# Reshaping a nanobody interface on a winged helix-turn-helix protein

The target was a winged helix-turn-helix domain-containing protein from Dysgonomonas, possibly just one domain of it. The site spanned a largely hydrophobic helical face and the neighboring strands, with charged residues around its rim.

Target sequence: MENFIRSNAENIWELLCERGQMTIRQIGEHTHCRDAIIFMSIGYLVKEDKINIEDKSGTLYFESRNTITEIYY

Starting nanobody: QVQLVESGGGLVQAGGSLRLSCAASGFTDGVSIVWWYRQAPGKEREWVAAILNVEDYTWYADSVKGRFTISRDNAKNTVYLQMNSLKPEDTAVYYCNVQNFLTGSGLEDYWGQGTQVTVSA

Co-folded model of the target and the binder:
């Protein structure tokens, strides 16, 4: 389970780095993961300080945090 | 604003069982993840289990899979961690954490104070 969470979270983080801000729906379209997996992965990434969340007109957007401390983690 | 109250820790012999509770007050609507973490003295913090409120989706660390069960009671806004077949290496302070994904507010993250679990040989 831990490897599964880490693997999905890393894939999602890389996707966000490449494509910029995305919603849950857009992440699902690109990863083919269920919403449950996406939320758990995002929750994990937030605890690793790798994700920002922005509310745009009632829709949550997720984006990577590319700080010096986050390079290649 | 969410307030968390943890309970159910204590002293138990190896092979025994305990049930931890994480009760939330002031809960808001939205997608929420409840995590249980643990930390033993001199060791790194370890993720134990998680449950998502919008689907029947649960996650367990390999070290506890088959022995621990996470569940929720939505009527009481309470998440439980049932710990069976306890081992001395399960000795730690157990923390619950609530992540709320709220439209209009973004992410909210709340921690409990922790509850001690001690498993004697």

Numbering runs sequentially along each chain and follows no antibody scheme. All structures and outcomes here were predicted, not measured, and real binding could differ.

The starting nanobody laid CDR1 and CDR2 against the target helix carrying Ala36, Phe39 and Met40. CDR3 reached from Lys47 on that helix across to the target's strands, around Ile53 and Phe62. Each trial changed the current lead, initially this design, and was compared with it.

## Trial 1

Phe101→Lys/Gly104→Met was strongly disfavored by the calculation, and no reliable pose emerged. In CDR3, Phe101 had nestled among target Phe39, Ile42, Leu60 and Phe62, while the Gly104 backbone hydrogen-bonded to target Asp55. Burying a charge in that hydrophobic pocket would probably be costly, and losing glycine may also have strained the loop.

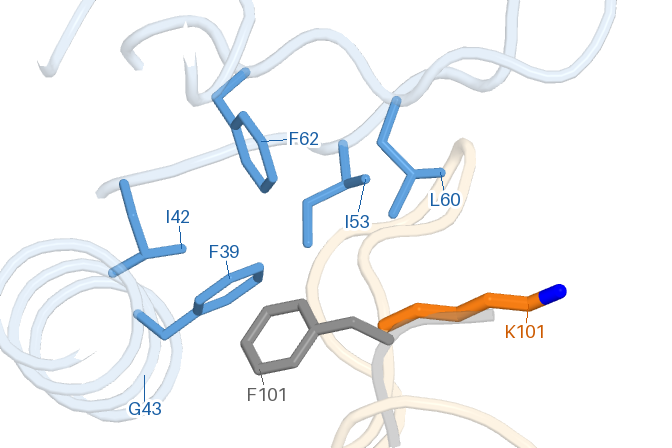
Phe101→Lys, overlaid on the earlier pose near target Phe39, Ile42 and Phe62, with the old side chain gray, the new one orange and target residues blue. Only one of the repeated predictions is pictured each time, with dashes for its possible hydrogen bonds; the text follows the consensus of the predictions, so the two can differ.

## Trial 2

Asn97→Leu/Phe101→Leu/Leu102→Thr, all in CDR3, was predicted to impair binding severely, leaving the pose uncertain. Leucine could not reproduce Asn97's hydrogen bond to target Lys47, and at 101 it offered the pocket less surface than a ring. Leu102 had only grazed the target, so the other two changes seemed likelier causes.

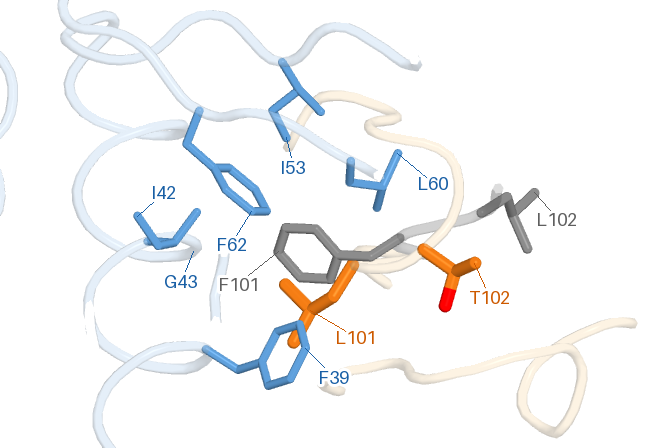
Phe101→Leu/Leu102→Thr, overlaid on the earlier pose near target Phe39, Leu60 and Phe62.

## Trial 3

Ile33→Thr/Thr103→Ser/Gly106→Asp was expected to be a much weaker binder and could not be placed with confidence. Ile33 in CDR1 had rested on target Met40, a poorer match for polar threonine. In CDR3, Thr103 had touched target Gly58, and Gly106 had brushed target Leu60, where a charge might be unwelcome.

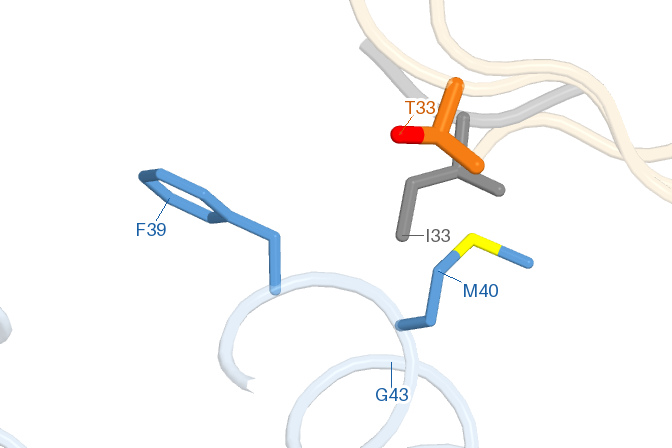
Ile33→Thr, overlaid on the earlier pose near target Phe39 and Met40.

## Trial 4

Val54→Ile/Gln99→Leu was predicted to bind more tightly and became the current lead. In CDR2, Val54 had made no lasting contact, whereas the longer isoleucine reached target Asp35 and Phe39. In CDR3, Gln99 had lain against target Gly43 and Lys47, hydrogen-bonding to the Gly43 backbone. Leucine gave up that bond and covered Gly43 and Val46. Glycine leaves a shallow hollow on a helix, which a nonpolar side chain may fill well, though either change could have supplied the gain.

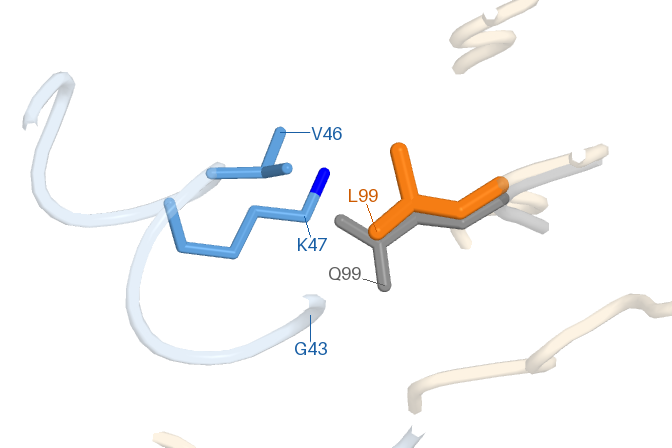
Gln99→Leu beside target Gly43, Val46 and Lys47.

## Trial 5

Asn97→Glu/Thr103→Pro was computed to be favorable, and both changes were carried forward. The binder's hydrogen bond from 97 to target Lys47 became a salt bridge with added packing. Pro103 lost threonine's firmer contact with target Gly58, so any benefit there may have come from stiffening CDR3.

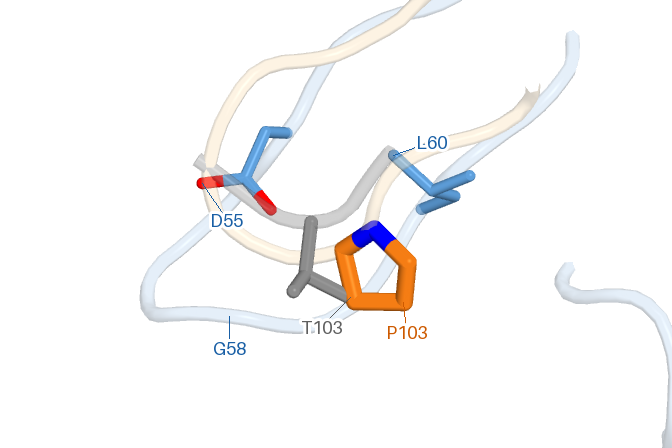
Thr103→Pro near target Asp55, Gly58 and Leu60.

## Trial 6

The calculation heavily disfavored Leu52→Phe/Phe101→Tyr and found no dependable pose. Leu52 in CDR2 had fitted against target Ala36 and Met40, perhaps with no room for a ring. Binder Phe101, now contacting target Phe39, Ile42, Ile53 and Phe62, had no obvious polar partner for an added hydroxyl.

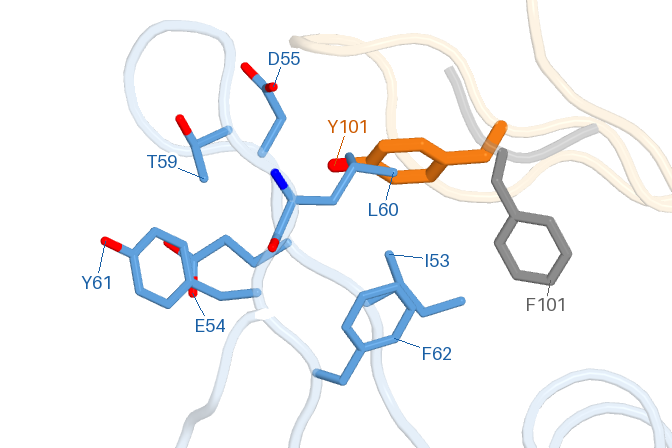
Phe101→Tyr, overlaid on the earlier pose near target Ile53, Leu60 and Phe62.

## Trial 7

Ile33→Met/Phe101→Tyr was predicted to bind far more weakly, again without a settled pose. Methionine replaced the binder's compact, branched contact on target Met40 with a flexible chain. Tyrosine at 101 was common to this trial and the previous one, strengthening the suspicion that the pocket disliked its hydroxyl.

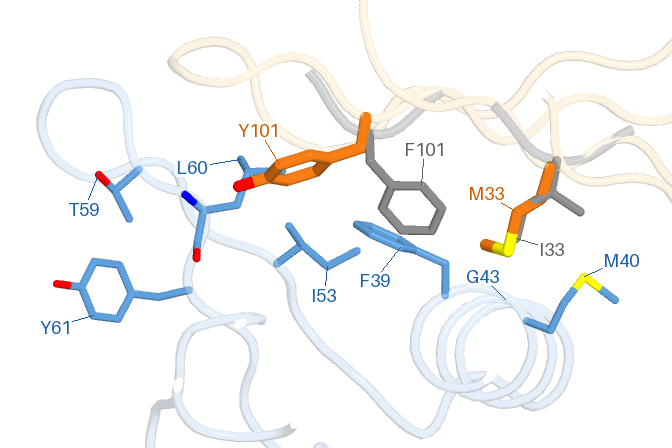
Phe101→Tyr/Ile33→Met, overlaid on the earlier pose near target Phe39, Met40 and Ile53.

## Trial 8

Trp35→Phe/Leu52→Val/Glu97→Asn was predicted to improve binding greatly and became the current lead. In CDR1, Trp35 had by now been packing only on target Met40, whereas phenylalanine sat against Gly43 and Lys47. Binder Val52 kept leucine's contacts with target Ala36 and Met40, and Asn97 returned to hydrogen-bonding with target Lys47.

The smaller side chains may have let the surfaces seat better: binder Tyr57 and Trp59 gained packing on target Ile5, and binder Glu55 on target Arg34, although Glu55 lost a hydrogen bond to the target backbone. The salt bridge from 97 was evidently dispensable here.

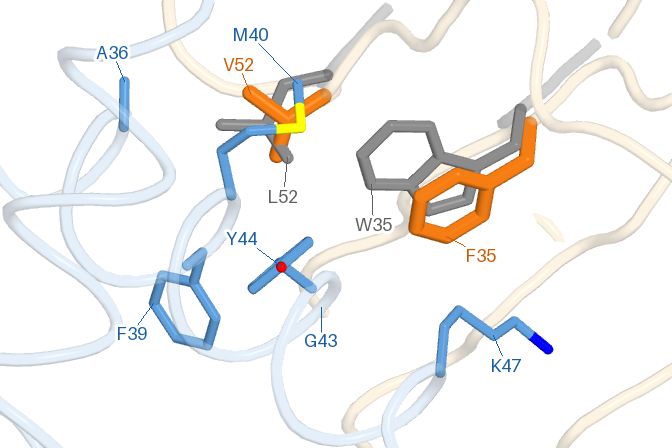
Leu52→Val/Trp35→Phe beside target Ala36, Met40, Gly43 and Lys47.

## Trial 9

Val52→Ile/Leu107→Gly was computed to be unfavorable. Binder Ile52 added contact with target Phe39, but neighboring Tyr57 lost target Ala36. In CDR3, Leu107 had covered target Val46 and Ile53, which glycine left largely bare, a plausible source of the loss.

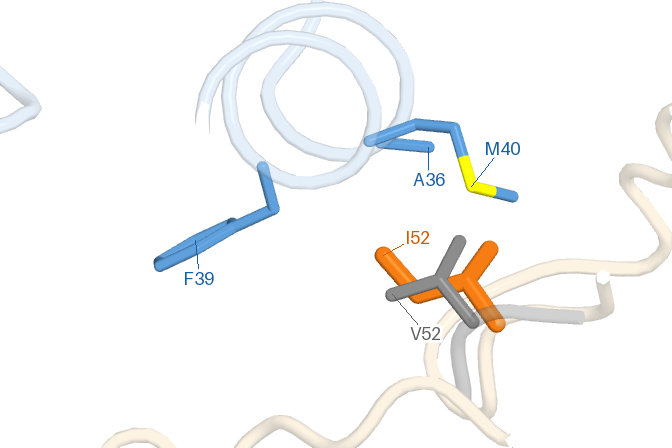
Val52→Ile beside target Ala36, Phe39 and Met40.

## Trial 10

For Ser105→Lys/Leu107→Phe, the calculation predicted much weaker binding. Lysine, like serine, merely skimmed target Asp55 and formed no salt bridge. Binder Phe107 met the same target residues as leucine, Val46 and Ile53. The contacts did not explain so large a drop.

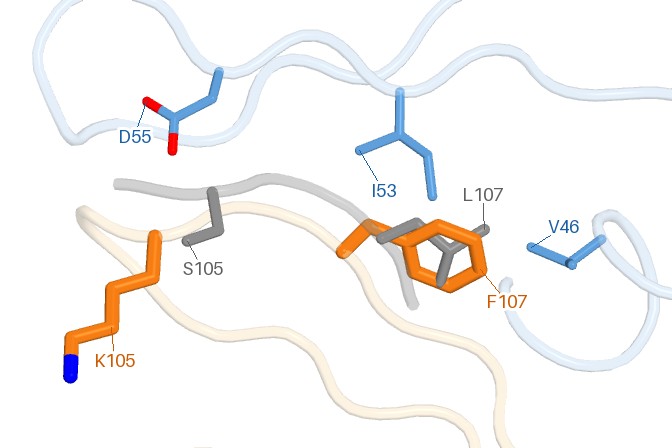
Leu107→Phe/Ser105→Lys near target Val46, Ile53 and Asp55.

## Trial 11

Val52→Pro/Phe101→Leu was strongly disfavored. Binder Leu101 retained target Phe39 but lost Ile42, Ile53 and Phe62, suggesting that hydrophobicity without the ring's reach was insufficient. Binder Pro52 lost target Ala36 and scarcely met Met40, so both ends of the interface had thinned.

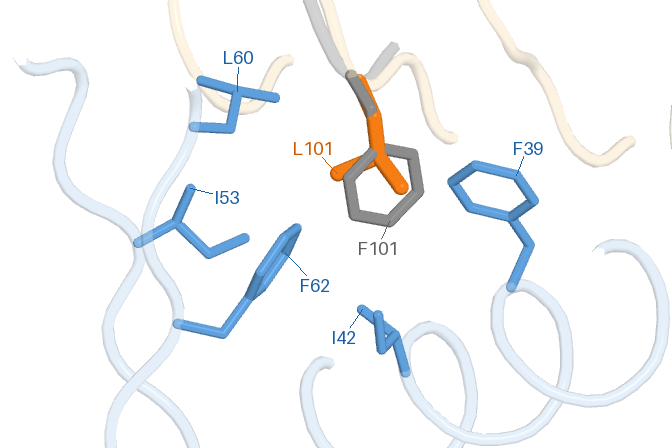
Phe101→Leu among target Phe39, Ile42, Ile53 and Phe62.

## Trial 12

Ile51→Val/Leu102→Tyr/Asp109→Glu was expected to be a weaker binder. Binder positions 51 and 102 stayed peripheral, and Glu109 in CDR3 preserved aspartate's salt bridge to target Lys47. A longer, more mobile side chain might pay more to hold that bridge, but the contacts showed no clear cause.

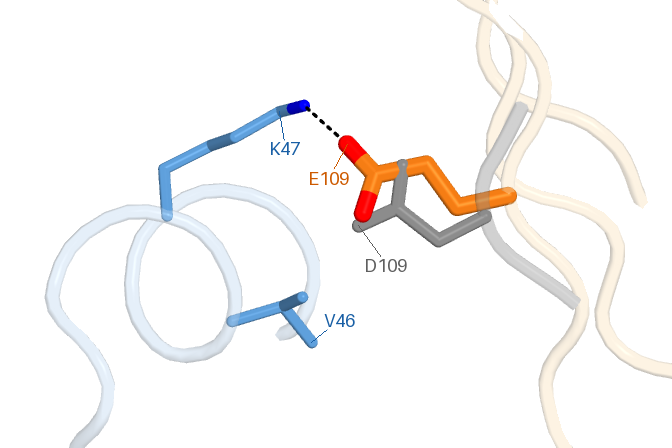
Asp109→Glu near target Val46 and Lys47.

## Trial 13

Ile51→Val/Tyr57→Ser/Pro103→Leu was predicted to impair binding sharply, and the pose shifted. Tyr57 in CDR2 had spanned target Ile5, Ala36, Ile37 and Met40; serine only brushed Ala36. Nearby binder residues Val52, Ile54 and Glu55 also lost packing. As 51 and 103 had hardly touched the target, removing the ring was the likeliest cause.

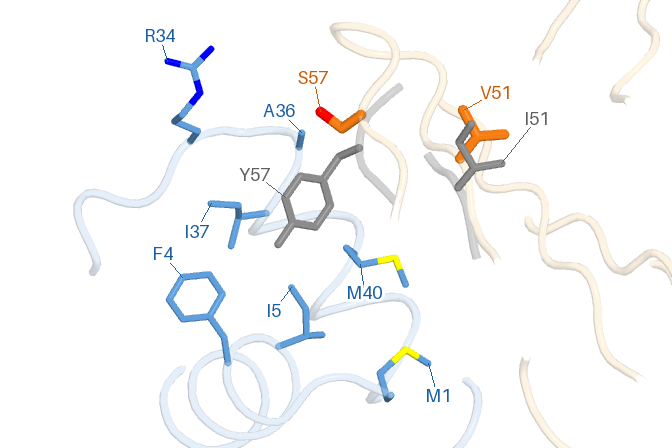
Tyr57→Ser/Ile51→Val near target Ile5, Ala36, Ile37 and Met40.

## Trial 14

Phe35→Trp/Leu99→Gln, restoring two starting residues, was computed to be unfavorable. Binder Trp35 added target Met40 and Tyr44 to its contacts, while Gln99 regained the hydrogen bond to target Gly43 but lost Val46. Broader contact and an extra hydrogen bond thus did not guarantee a better predicted fit.

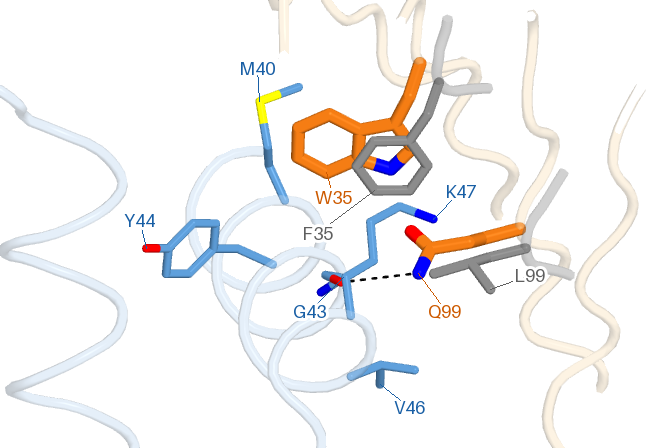
Leu99→Gln/Phe35→Trp beside target Met40, Gly43, Tyr44 and Val46.

## Trial 15

Ile33→Met/Gly104→Pro was predicted to bind far more weakly. Binder Met33 spread beyond target Met40 onto Phe39 and Gly43, while binder Phe35, Glu55 and Tyr57 each lost some packing. Pro104, which has no amide hydrogen, lost the backbone hydrogen bond to target Asp55. Crowding at the helix, a distorted CDR3 or both could have been responsible.

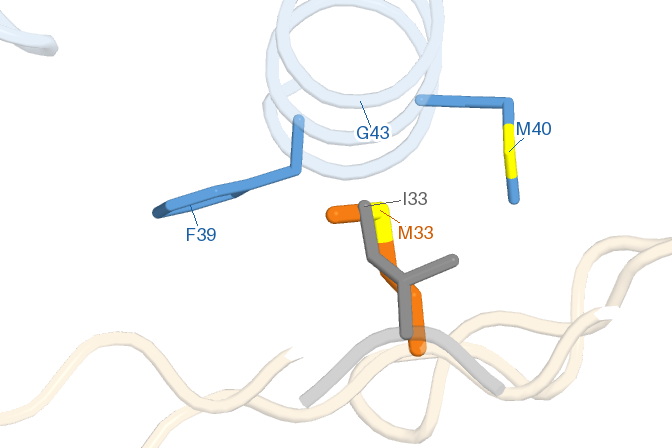
Ile33→Met beside target Phe39, Met40 and Gly43.

## Trial 16

Glu55→Asn/Phe101→Tyr was computed to be highly unfavorable, with no trustworthy pose. Glu55 in CDR2 had formed a salt bridge with target Arg34, which neutral asparagine could not replace. Tyrosine at 101 had already accompanied large losses, so the bridge's own contribution remained unclear.

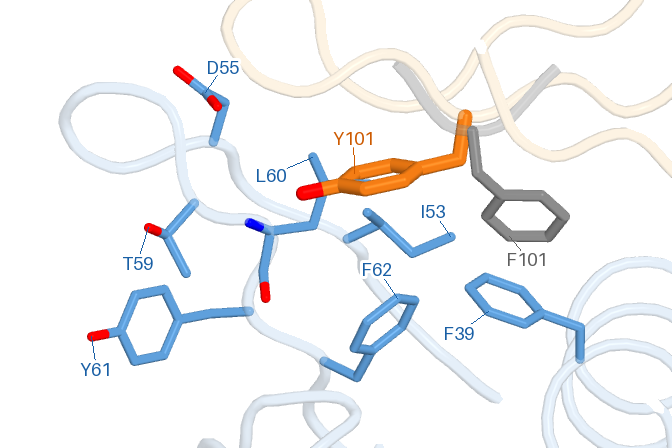
Phe101→Tyr, overlaid on the earlier pose near target Phe39, Ile53 and Phe62.

## Trial 17

Val31→Trp/Val52→Leu was disfavored by the calculation. Val31 in CDR1 had touched target Phe39, and tryptophan extended over Asp35 and Ala36 too. Binder Ile54 lost those very contacts, suggesting that the ring had simply displaced a neighbor. Binder Leu52 added bulk without finding new partners.

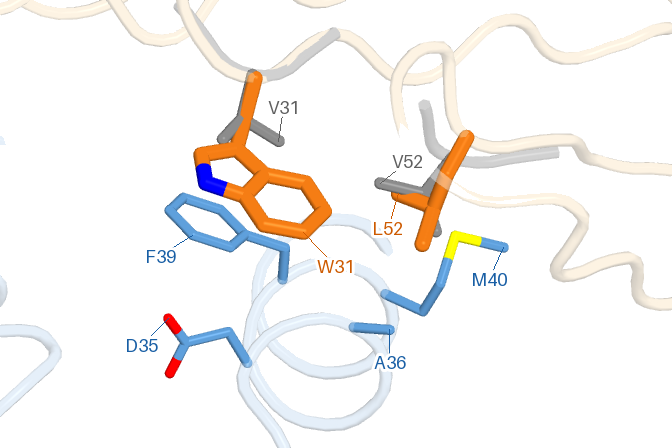
Val52→Leu/Val31→Trp beside target Asp35, Ala36, Phe39 and Met40.

## Trial 18

Tyr57→Phe/Leu99→Tyr was expected to be a weaker binder. Binder Phe57 kept tyrosine's packing partners. Binder Tyr99 also kept its predecessor's and, along with framework Tyr37, hydrogen-bonded to target Lys47, but the salt bridge from binder Asp109 disappeared. That exchange may have been a poor one, although the missing hydroxyl at 57 could also have mattered.

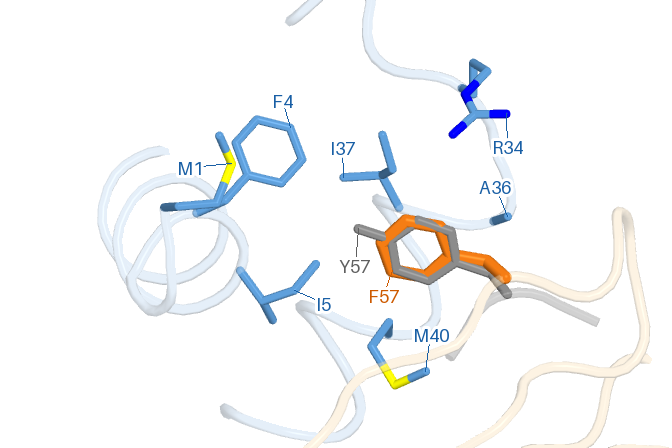
Tyr57→Phe near target Ile5, Ala36, Ile37 and Met40.

## Trial 19

Glu55→Leu/Gly106→Met was predicted to impair binding severely, and the pose became unreliable. Leucine removed the binder's charge opposite target Arg34, this time with Phe101 intact. That supported a role for the salt bridge, but replacing Gly106, close to target Asp55 and Leu60, might equally have disturbed CDR3.

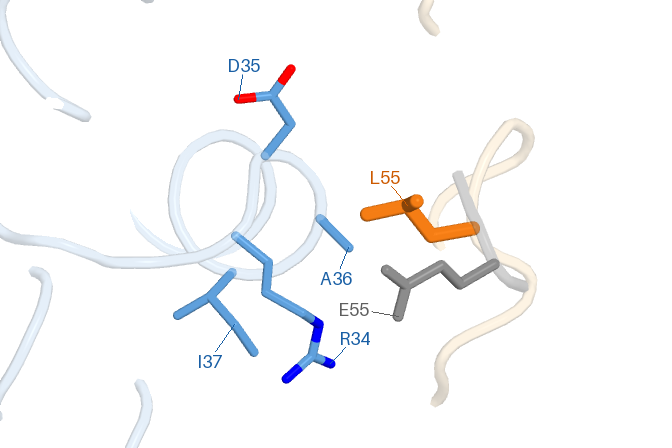
Glu55→Leu, overlaid on the earlier pose near target Arg34 and Ala36.

## The final design and what the target wants

The best design overall came from trial 8. It differed from the start by Trp35→Phe/Leu52→Val/Val54→Ile/Gln99→Leu/Thr103→Pro and was predicted to bind far more tightly, with a confidently modelled interface.

Final nanobody: QVQLVESGGGLVQAGGSLRLSCAASGFTDGVSIVFWYRQAPGKEREWVAAIVNIEDYTWYADSVKGRFTISRDNAKNTVYLQMNSLKPEDTAVYYCNVLNFLPGSGLEDYWGQGTQVTVSA

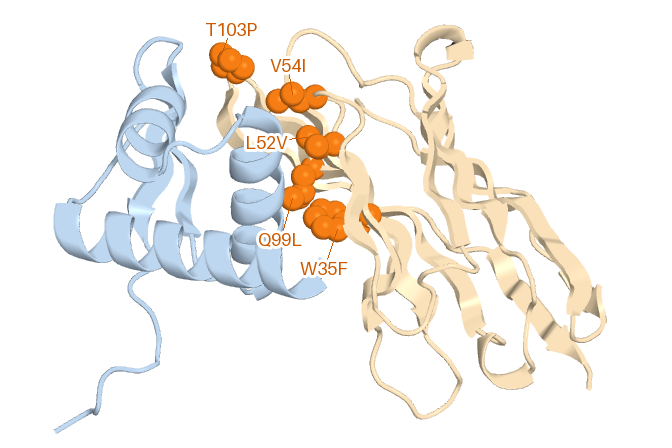
The final complex, with the target pale blue, the binder pale orange and side chains that differ from the start as orange spheres.

Because changes always came in groups, the preferences at single positions are inferences. The predictions favored an aromatic anchor at each end of the interface: binder Phe101 in the pocket of target Phe39, Ile42, Ile53 and Phe62, and binder Tyr57, beside Trp59, over target Ile5 and Met40. Every design with lysine, leucine or tyrosine at 101 was strongly disfavored.

Along the target helix, the calculation preferred closely fitting nonpolar side chains: binder Val31, Ile33, Val52 and Ile54 around target Ala36, Phe39 and Met40, and binder Phe35, Leu99 and Leu107 around target Gly43, Val46 and Ile53. At the rim it favored binder Glu55 opposite target Arg34, binder Asn97 and Asp109 at target Lys47, and binder Gly104 bonded through its backbone to target Asp55.

The predictions argued against replacing the binder's glycines at 104 and 106, giving up the salt bridges from 55 and 109, or stripping side chains from 57 and 107. They also argued against extra bulk along the helix, where new contacts often came at a neighbor's expense.